# Mutating a nanobody against a RapZ C-terminal domain-containing protein

The target is a RapZ C-terminal domain-containing protein from Actinomycetes. Its site spans strands bearing acidic and hydrophobic side chains, along with neighboring helices and loops.

Target sequence: MTNAPLVRIVSFGYGHDDPPTATITYDLRVLFRNPHRDPAMRYLTGLDDAVYTHVLATPGIERVATNAADTARGLLADTGGPIVIATGCVGGRHRSVGMARRIAEHLHAAGTDVDIDHRDVHRDVLPTVTHRAH

Starting nanobody sequence: EVQLLESGGGEVQPGGSLRLSCAASGFTLSRRPVSWYRQAPGKQREWVSVIRWDGTIRYAESVKGRFTISRDNAKNTLYLQMSSLRAEDTAVYYCAKDAVTPSGKLQYWGQGTLVTVKP

Predicted starting complex, target first:
């Protein structure tokens, strides 16, 4: 049996517990607004294809995902790891999950073993008022 | 290749107990997030419990206090101890590795194990 992968990605919500300890944390709240135009998406997650597609269509998300994966691969080669990348949004259900999945897809496609931990994906939907930094 | 095989399902009376097992191969369960899900007839699959990579455990509110997730690293096996079972717990139970696929869906699922709680 192989040990745990040397690259791990944690998605989380700033509105829940404290941010996880990570090598690099991507705060998606400020640059990647996620207005929920479809009320049905509010209670879906980034694990659902419709939400994932919506997240990926947001300008800049793919650029960050590609560069984060390249950085993680480079840091792993340079340091031997472990490398932990955290992706955070307010609720930890949509943008952070979608970003984590996309980074991991790029790493997997490049042959790098990676796991994802979606810390808050199944937590309750936060009230909109807690999103005041956006 | 990653494989997950659930077992331990069956019929049980209300208030009864069952222990589900999920044998993993192709990866080490230790320090990796692994979850239990269930799907009742006609319903969407729902999350039940997770052990996260740091050992943190979370439960869905509907099962908290009645179900216990654990793993045995030496056997590379995830468990779900279910007690105080109710009719609404009737479902096919799946373990799942929360990881990457090219499509971005939850990675590897077993074929599931059926738990039936008699009315």
């Amino acid at each position: 049996m192989t040990n745990a992968p040397l690259v791990r990605i944690v998605s989380f919500g700033y509105g829940h517990d404290d941010p996880p300890t990570a090598t690099i944390t991507y705060d998606l709240r400020v640059l990647f607004r996620n207005p929920h135009r479809d009320p049905a998406m509010r209670y879906l997650t980034g694990l659902d294809d419709a939400v994932y597609t919506h997240v990926l269509a947001t300008p800049g998300i793919e650029r960050v995902a590609t560069n984060a994966a390249d950085t993680a691969r480079g840091l792993l080669a340079d340091t031997g790891g472990p490398i932990v990348i955290a992706t955070g949004c307010v609720g930890g259900r949509h943008r952070s999950v979608g970003m984590a999945r996309r980074i991991a897809e790029h790493l997997h496609a490049a042959g790098t073993d990676v796991d994802i931990d979606h810390r808050d994906v199944h937590r309750d939907v936060l009230p909109t008022v807690t999103h005041r930094a956006h | 290749e990653v494989q997950l095989l659930e077992s331990g399902g069956g019929e049980v009376q209300p208030g009864g107990s069952l222990r589900l097992s999920c044998a993993a191969s192709g990866f080490t369960l230790s320090r990796r997030p692994v979850s239990w899900y269930r799907q009742a007839p006609g319903k969407q699959r729902e999350w039940v419990s997770v052990i996260r990579w740091d050992g943190t455990i979370r439960y869905a509110e509907s099962v908290k206090g009645r179900f216990t997730i654990s793993r045995d690293n030496a056997k590379n096996t995830l468990y779900l101890q279910m007690s105080s079972l109710r009719a609404e717990d009737t479902a096919v139970y799946y373990c799942a590795k929360d990881a990457v696929t090219p499509s971005g869906k939850l990675q590897y699922w077993g074929q599931g194990t059926l738990v039936t709680v008699k009315p």

All structures and binding effects described here are inferred by computation, not observed in experiments. Residues are numbered sequentially along each chain, rather than by an antibody scheme. Each round mutates the reference, meaning the best binder so far, and is compared with it.

## Round 1: L106S

L106S replaces a CDR3 leucine that rests against target L47. Once it is made, the binder is predicted to grip the target more tightly than the starting design does, and it becomes the reference.

The serine touches target L47 and R101 and hydrogen-bonds to the L47 backbone. A small side chain probably fits this spot more comfortably.

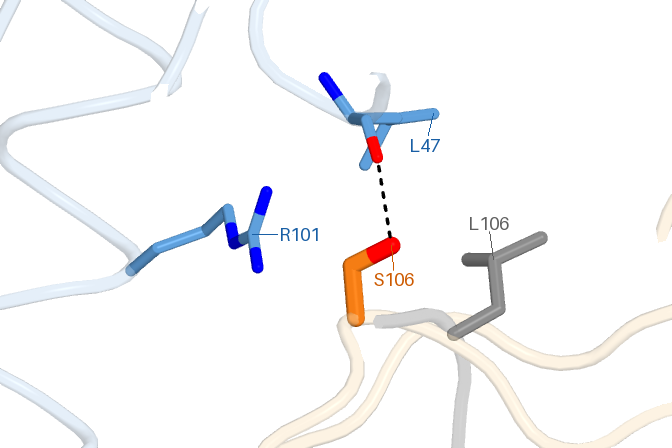
L106S beside target L47 and R101, with the old side chain gray, the new one orange and target residues blue. The close-ups each come from a single predicted structure, whose polar contacts are dashed; the description keeps to bonds found in a majority of the models.

## Round 2: R31G and P33T

In CDR1, R31 lies against target A4, while P33 grazes target I116 and D117. If R31G and P33T are introduced, the computed verdict is a large improvement, and both are kept.

The G31 backbone hydrogen-bonds to target R8, T33 hydrogen-bonds to target D117, and binder W53 settles against D117. These contacts may help, as may removing a positive charge near R8, but neither mutation can be credited alone.

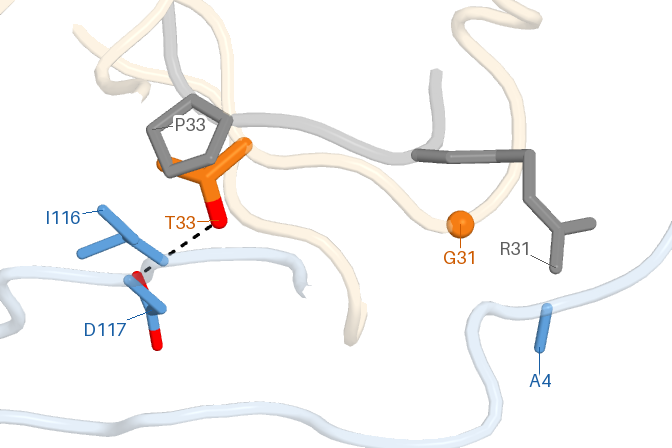
R31G and P33T with target A4, I116 and D117.

## Round 3: R32H and T33R

In CDR1, R32 touches target P5 and forms a salt bridge with target D115, while T33 bonds to target D117. The variant carrying R32H and T33R is predicted to bind far worse than the reference and is dropped.

It cannot be placed reliably on the target, so there are no contacts to explain the loss.

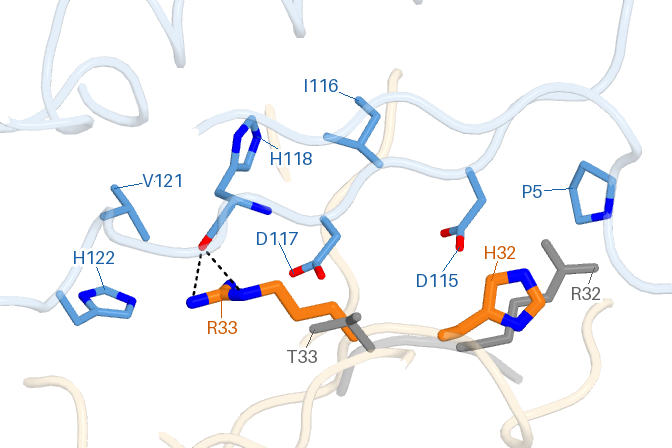
R32H and T33R with target residues including P5, D115 and D117.

## Round 4: D98E and S106L

In CDR3, D98 touches target H118, while S106 bonds to the target's L47 backbone and touches its R101. Relative to the reference, D98E with S106L is predicted to strongly disfavor complex formation, and neither is kept.

E98 only brushes the target, and L106 meets target Y52 and R101. Binder R32, T33 and W53 lose polar links to target D115 and D117, suggesting that the larger side chains shift the binder's seating.

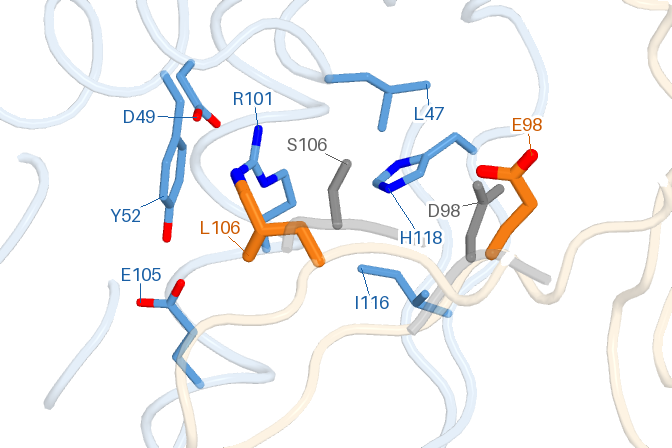
D98E and S106L with target residues including L47, Y52, R101 and H118.

## Round 5: A99N and K105Q

In CDR3, A99 grazes target I116, and K105 has no lasting contact. Predicted affinity following A99N and K105Q turns out lower, so the reference stands.

Neither new residue engages the target steadily. Binder T33 loses its bond to target D117, and binder R32 trades target D115 for D113, so the cost may be indirect.

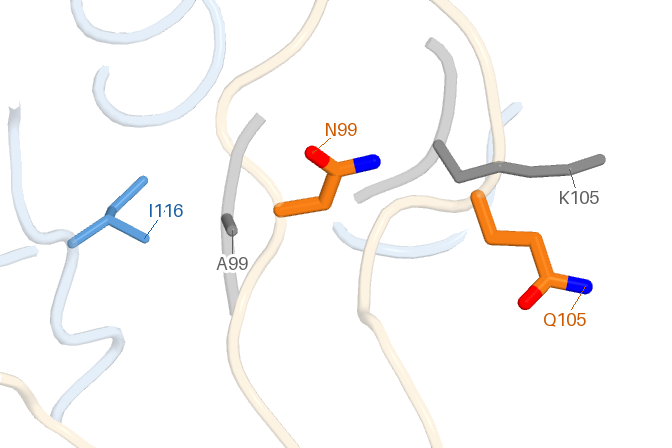
A99N and K105Q with target I116.

## Round 6: R52S and I57T

In CDR2, R52 forms a salt bridge with target D117 and lies against target R119, while I57 has no steady partner. Our model suggests that R52S with I57T enhances recognition of the target, and this variant becomes the reference.

S52 hydrogen-bonds to D117, and T57 remains unengaged. Binder T33 moves its hydrogen bonding to target D115, binder R32 switches to target D113, and binder G31 loses its bond to target R8. Serine plausibly satisfies D117 without holding a positive charge against R119, though I57T may contribute too.

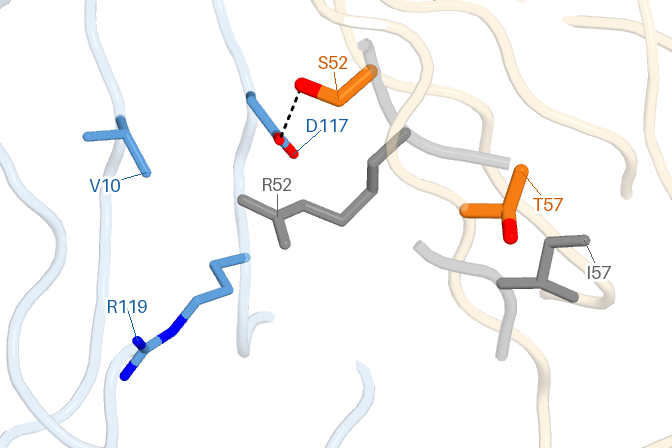
R52S and I57T with target V10, D117 and R119.

## Round 7: A99N and S106A

In CDR3, A99 skims target I116, and S106 touches target L47 and bonds to its backbone. Once A99N and S106A are made, the binder is expected to grip about as tightly as the reference, which is retained.

N99 still skims I116, A106 touches target L47 and R101, and binder V100 loses some packing. The serine's hydrogen bond disappears at no evident net cost, so smallness may matter more at position 106.

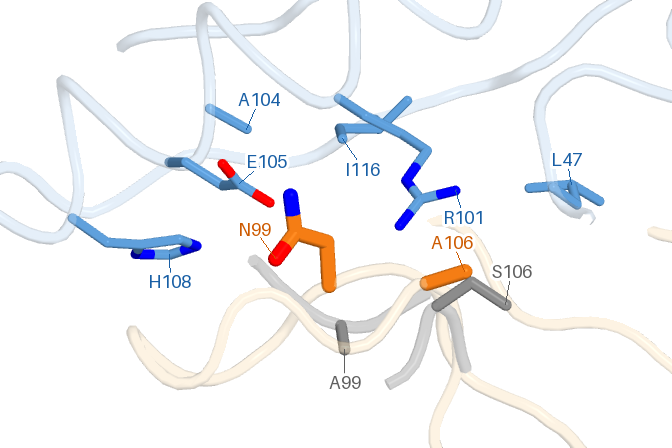
A99N and S106A with target residues including L47, R101 and I116.

## Round 8: S52H and S106F

S52 in CDR2 bonds to target D117, and S106 in CDR3 to the backbone of target L47. If S52H and S106F are introduced, the predicted verdict is impairment, so both serines stay.

H52 keeps the D117 bond, and F106 reaches target Y52, R101 and E105. However, binder T33 moves its bonding from target D115 to D117, and binder R58 gives up a salt bridge with D117 and approaches the like-charged target R123. Added bulk may disturb this polar network.

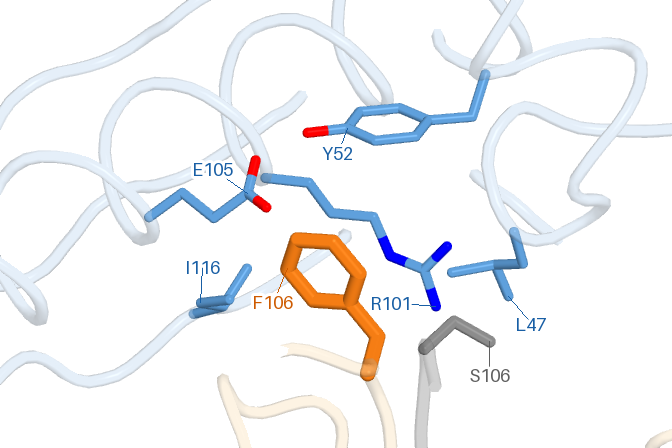
S106F with target residues including L47, Y52, R101 and E105.

## Round 9: W53V

W53 in CDR2 spreads across target R8, I9, V10, D115 and D117. Compared computationally with the reference, the W53V variant is judged to bind far worse and is discarded.

Valine reaches only D115. The broad tryptophan ring probably covers the strands in a way that a small hydrophobic group cannot.

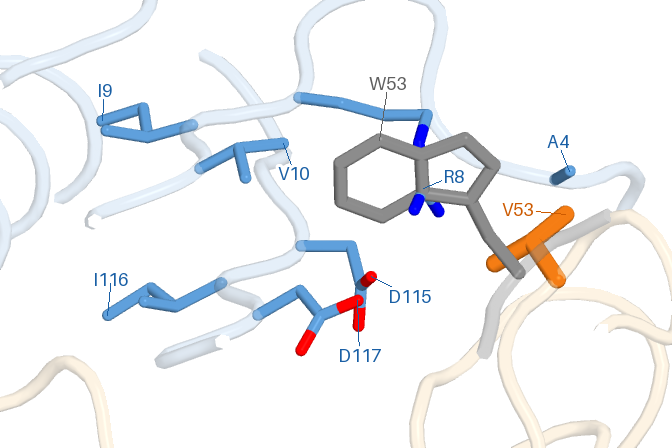
W53V with target residues including R8, I9, V10, D115 and D117.

## Round 10: T101N

T101 in CDR3 leans on target H108. Relative to the reference, T101N seems to leave modelled complex formation unaffected, and it is not adopted.

Asparagine makes the same contact, so this helix position apparently does not require threonine as its partner.

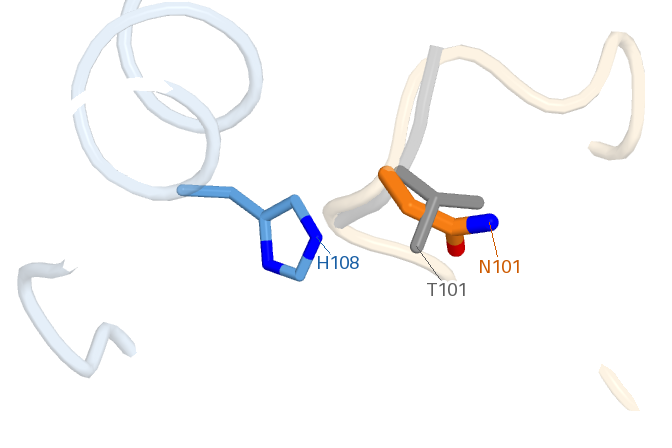
T101N with target H108.

## Round 11: T28Y and D98V

T28 in CDR1 touches target T2 and bonds to its backbone, while D98 in CDR3 brushes target I116 and H118. Computed affinity following T28Y and D98V turns out essentially unchanged, and the reference stays.

Y28 lies along target M1, T2 and N3, and V98 sits against I116 and H118. The extra packing may simply offset the lost hydrogen bond.

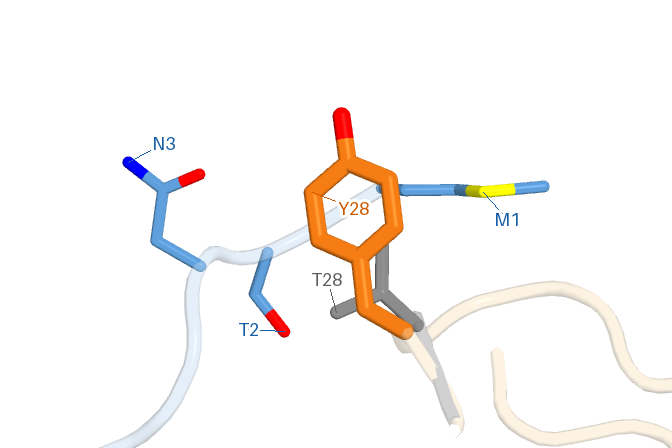
T28Y with target M1, T2 and N3.

## Round 12: R32N and R58Y

R32 in CDR1 pairs with target D113, touches target P5 and bonds to the backbone of target N3. R58 in CDR2 pairs with target D117 and touches target R119. Our model suggests that R32N with R58Y severely hinders recognition, and the pair is rejected.

No dependable bound arrangement emerges. Removing both arginines from an acidic site is a plausible cause, but their effects cannot be separated here.

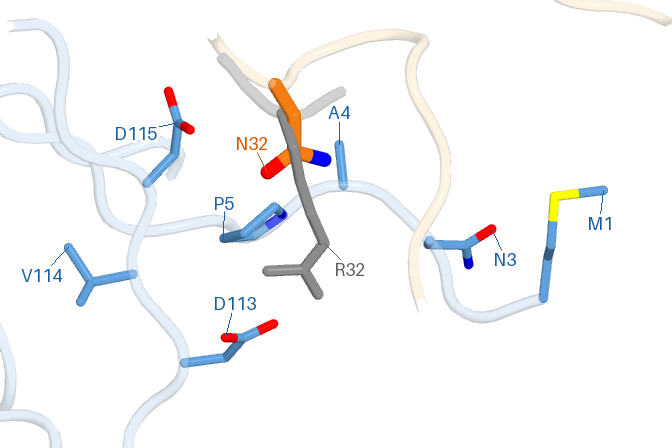
R32N with target residues including N3, P5 and D113.

## Round 13: R58L

R58L changes only the CDR2 arginine that contacts target D117 and R119. Once it is made, the binder is predicted to grip far more loosely than the reference, so arginine stays.

Leucine scarcely reaches R119, and binder P102 loses contact with target E105. The missing salt bridge to D117 is the likeliest explanation.

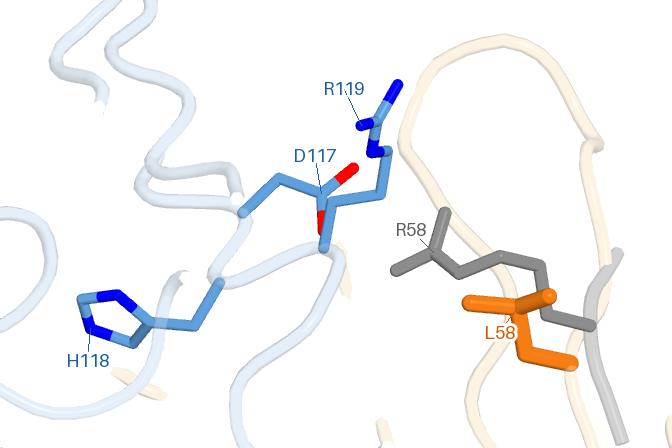
R58L with target D117, H118 and R119.

## Round 14: S30A and T101Q

S30 in CDR1 lightly touches target A4, and T101 in CDR3 rests on target H108. If S30A and T101Q are introduced, the computed verdict is no appreciable change, and neither is carried forward.

Both contacts persist, which suggests that these positions tolerate modest substitutions.

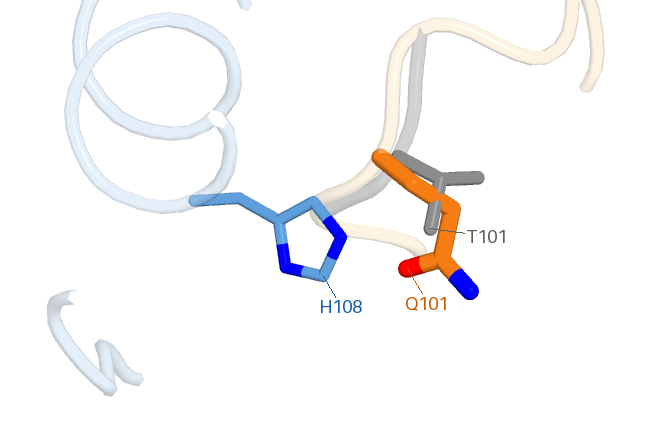
T101Q with target H108.

## Round 15: R32M and W53D

R32 in CDR1 engages target N3, P5 and D113, while W53 in CDR2 covers the target's strands. The variant with R32M and W53D is predicted to bind worse than the reference and is set aside.

M32 keeps only the P5 contact, and D53 forms a salt bridge with target R8. Binder S52 loses its bond to target D117, and CDR3 packing shifts. The new charge pair may repay only part of what is lost.

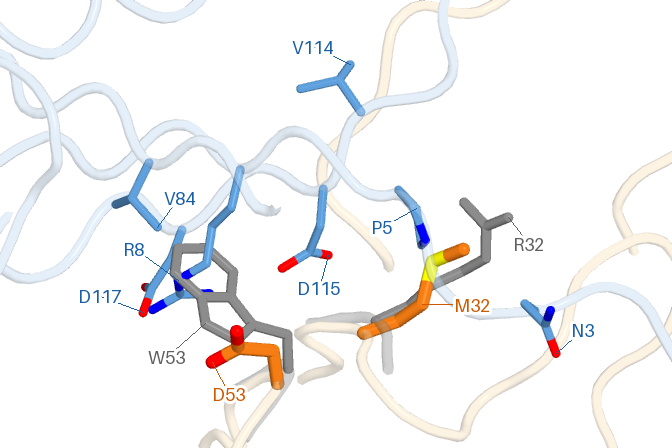
R32M and W53D with target residues including N3, P5, R8 and D117.

## Round 16: S52R and Q107L

S52 in CDR2 bonds to target D117, and Q107 in CDR3 grazes target L47. Relative to the reference, S52R with Q107L is predicted to strongly disfavor complex formation, and neither is kept.

L107 finds no steady partner. R52 regains its salt bridge with D117 and its contact with target R119, while binder R58 loses its own bridge and other hydrogen bonds rearrange. The arginines may compete for D117, although a cost from Q107L cannot be excluded.

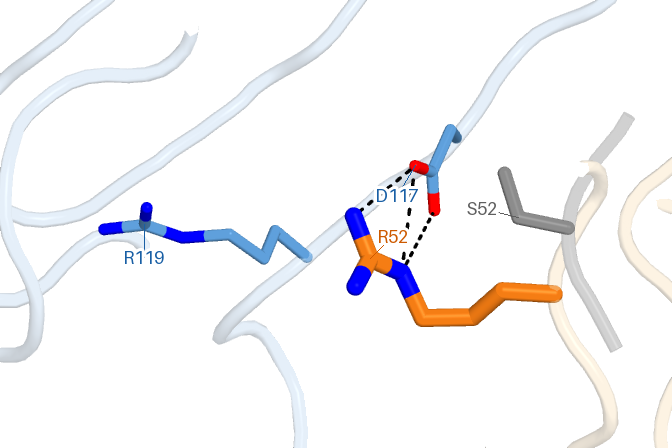
S52R with target D117 and R119.

## What this target wants from a binder

The best design is the one from round 6, carrying R31G, P33T, R52S, I57T and L106S. It is predicted to bind far better than the starting design, and its interface is modelled with confidence.

Final nanobody sequence: EVQLLESGGGEVQPGGSLRLSCAASGFTLSGRTVSWYRQAPGKQREWVSVISWDGTTRYAESVKGRFTISRDNAKNTLYLQMSSLRAEDTAVYYCAKDAVTPSGKSQYWGQGTLVTVKP

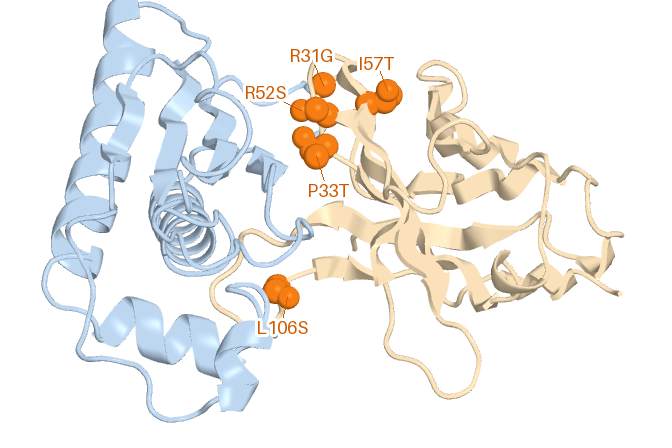
The final complex, with the target pale blue, the binder pale orange and the side chains that differ from the start as orange spheres.

The predictions favor a broad aromatic side chain at binder position 53, covering the target's strands, and arginine at 58, paired with target D117. Single mutations support both. Paired mutations less directly favor arginine at 32 facing target D113, glycine at 31, and small hydrogen-bonding residues at 33 and 52 facing target D115 and D117.

In CDR3, the predictions favor a small residue at 106 beside target L47. Binder V100 packs against target A104, H108, V114 and I116, and framework Y37 and W47 meet target H122, though none of these binder positions is tested.

Changes tried at binder positions 28, 30 and 101 bring no predicted gain. The changes to avoid appear to be adding bulk at 52 or 106, shrinking W53, and removing the positive charge at 32 or 58.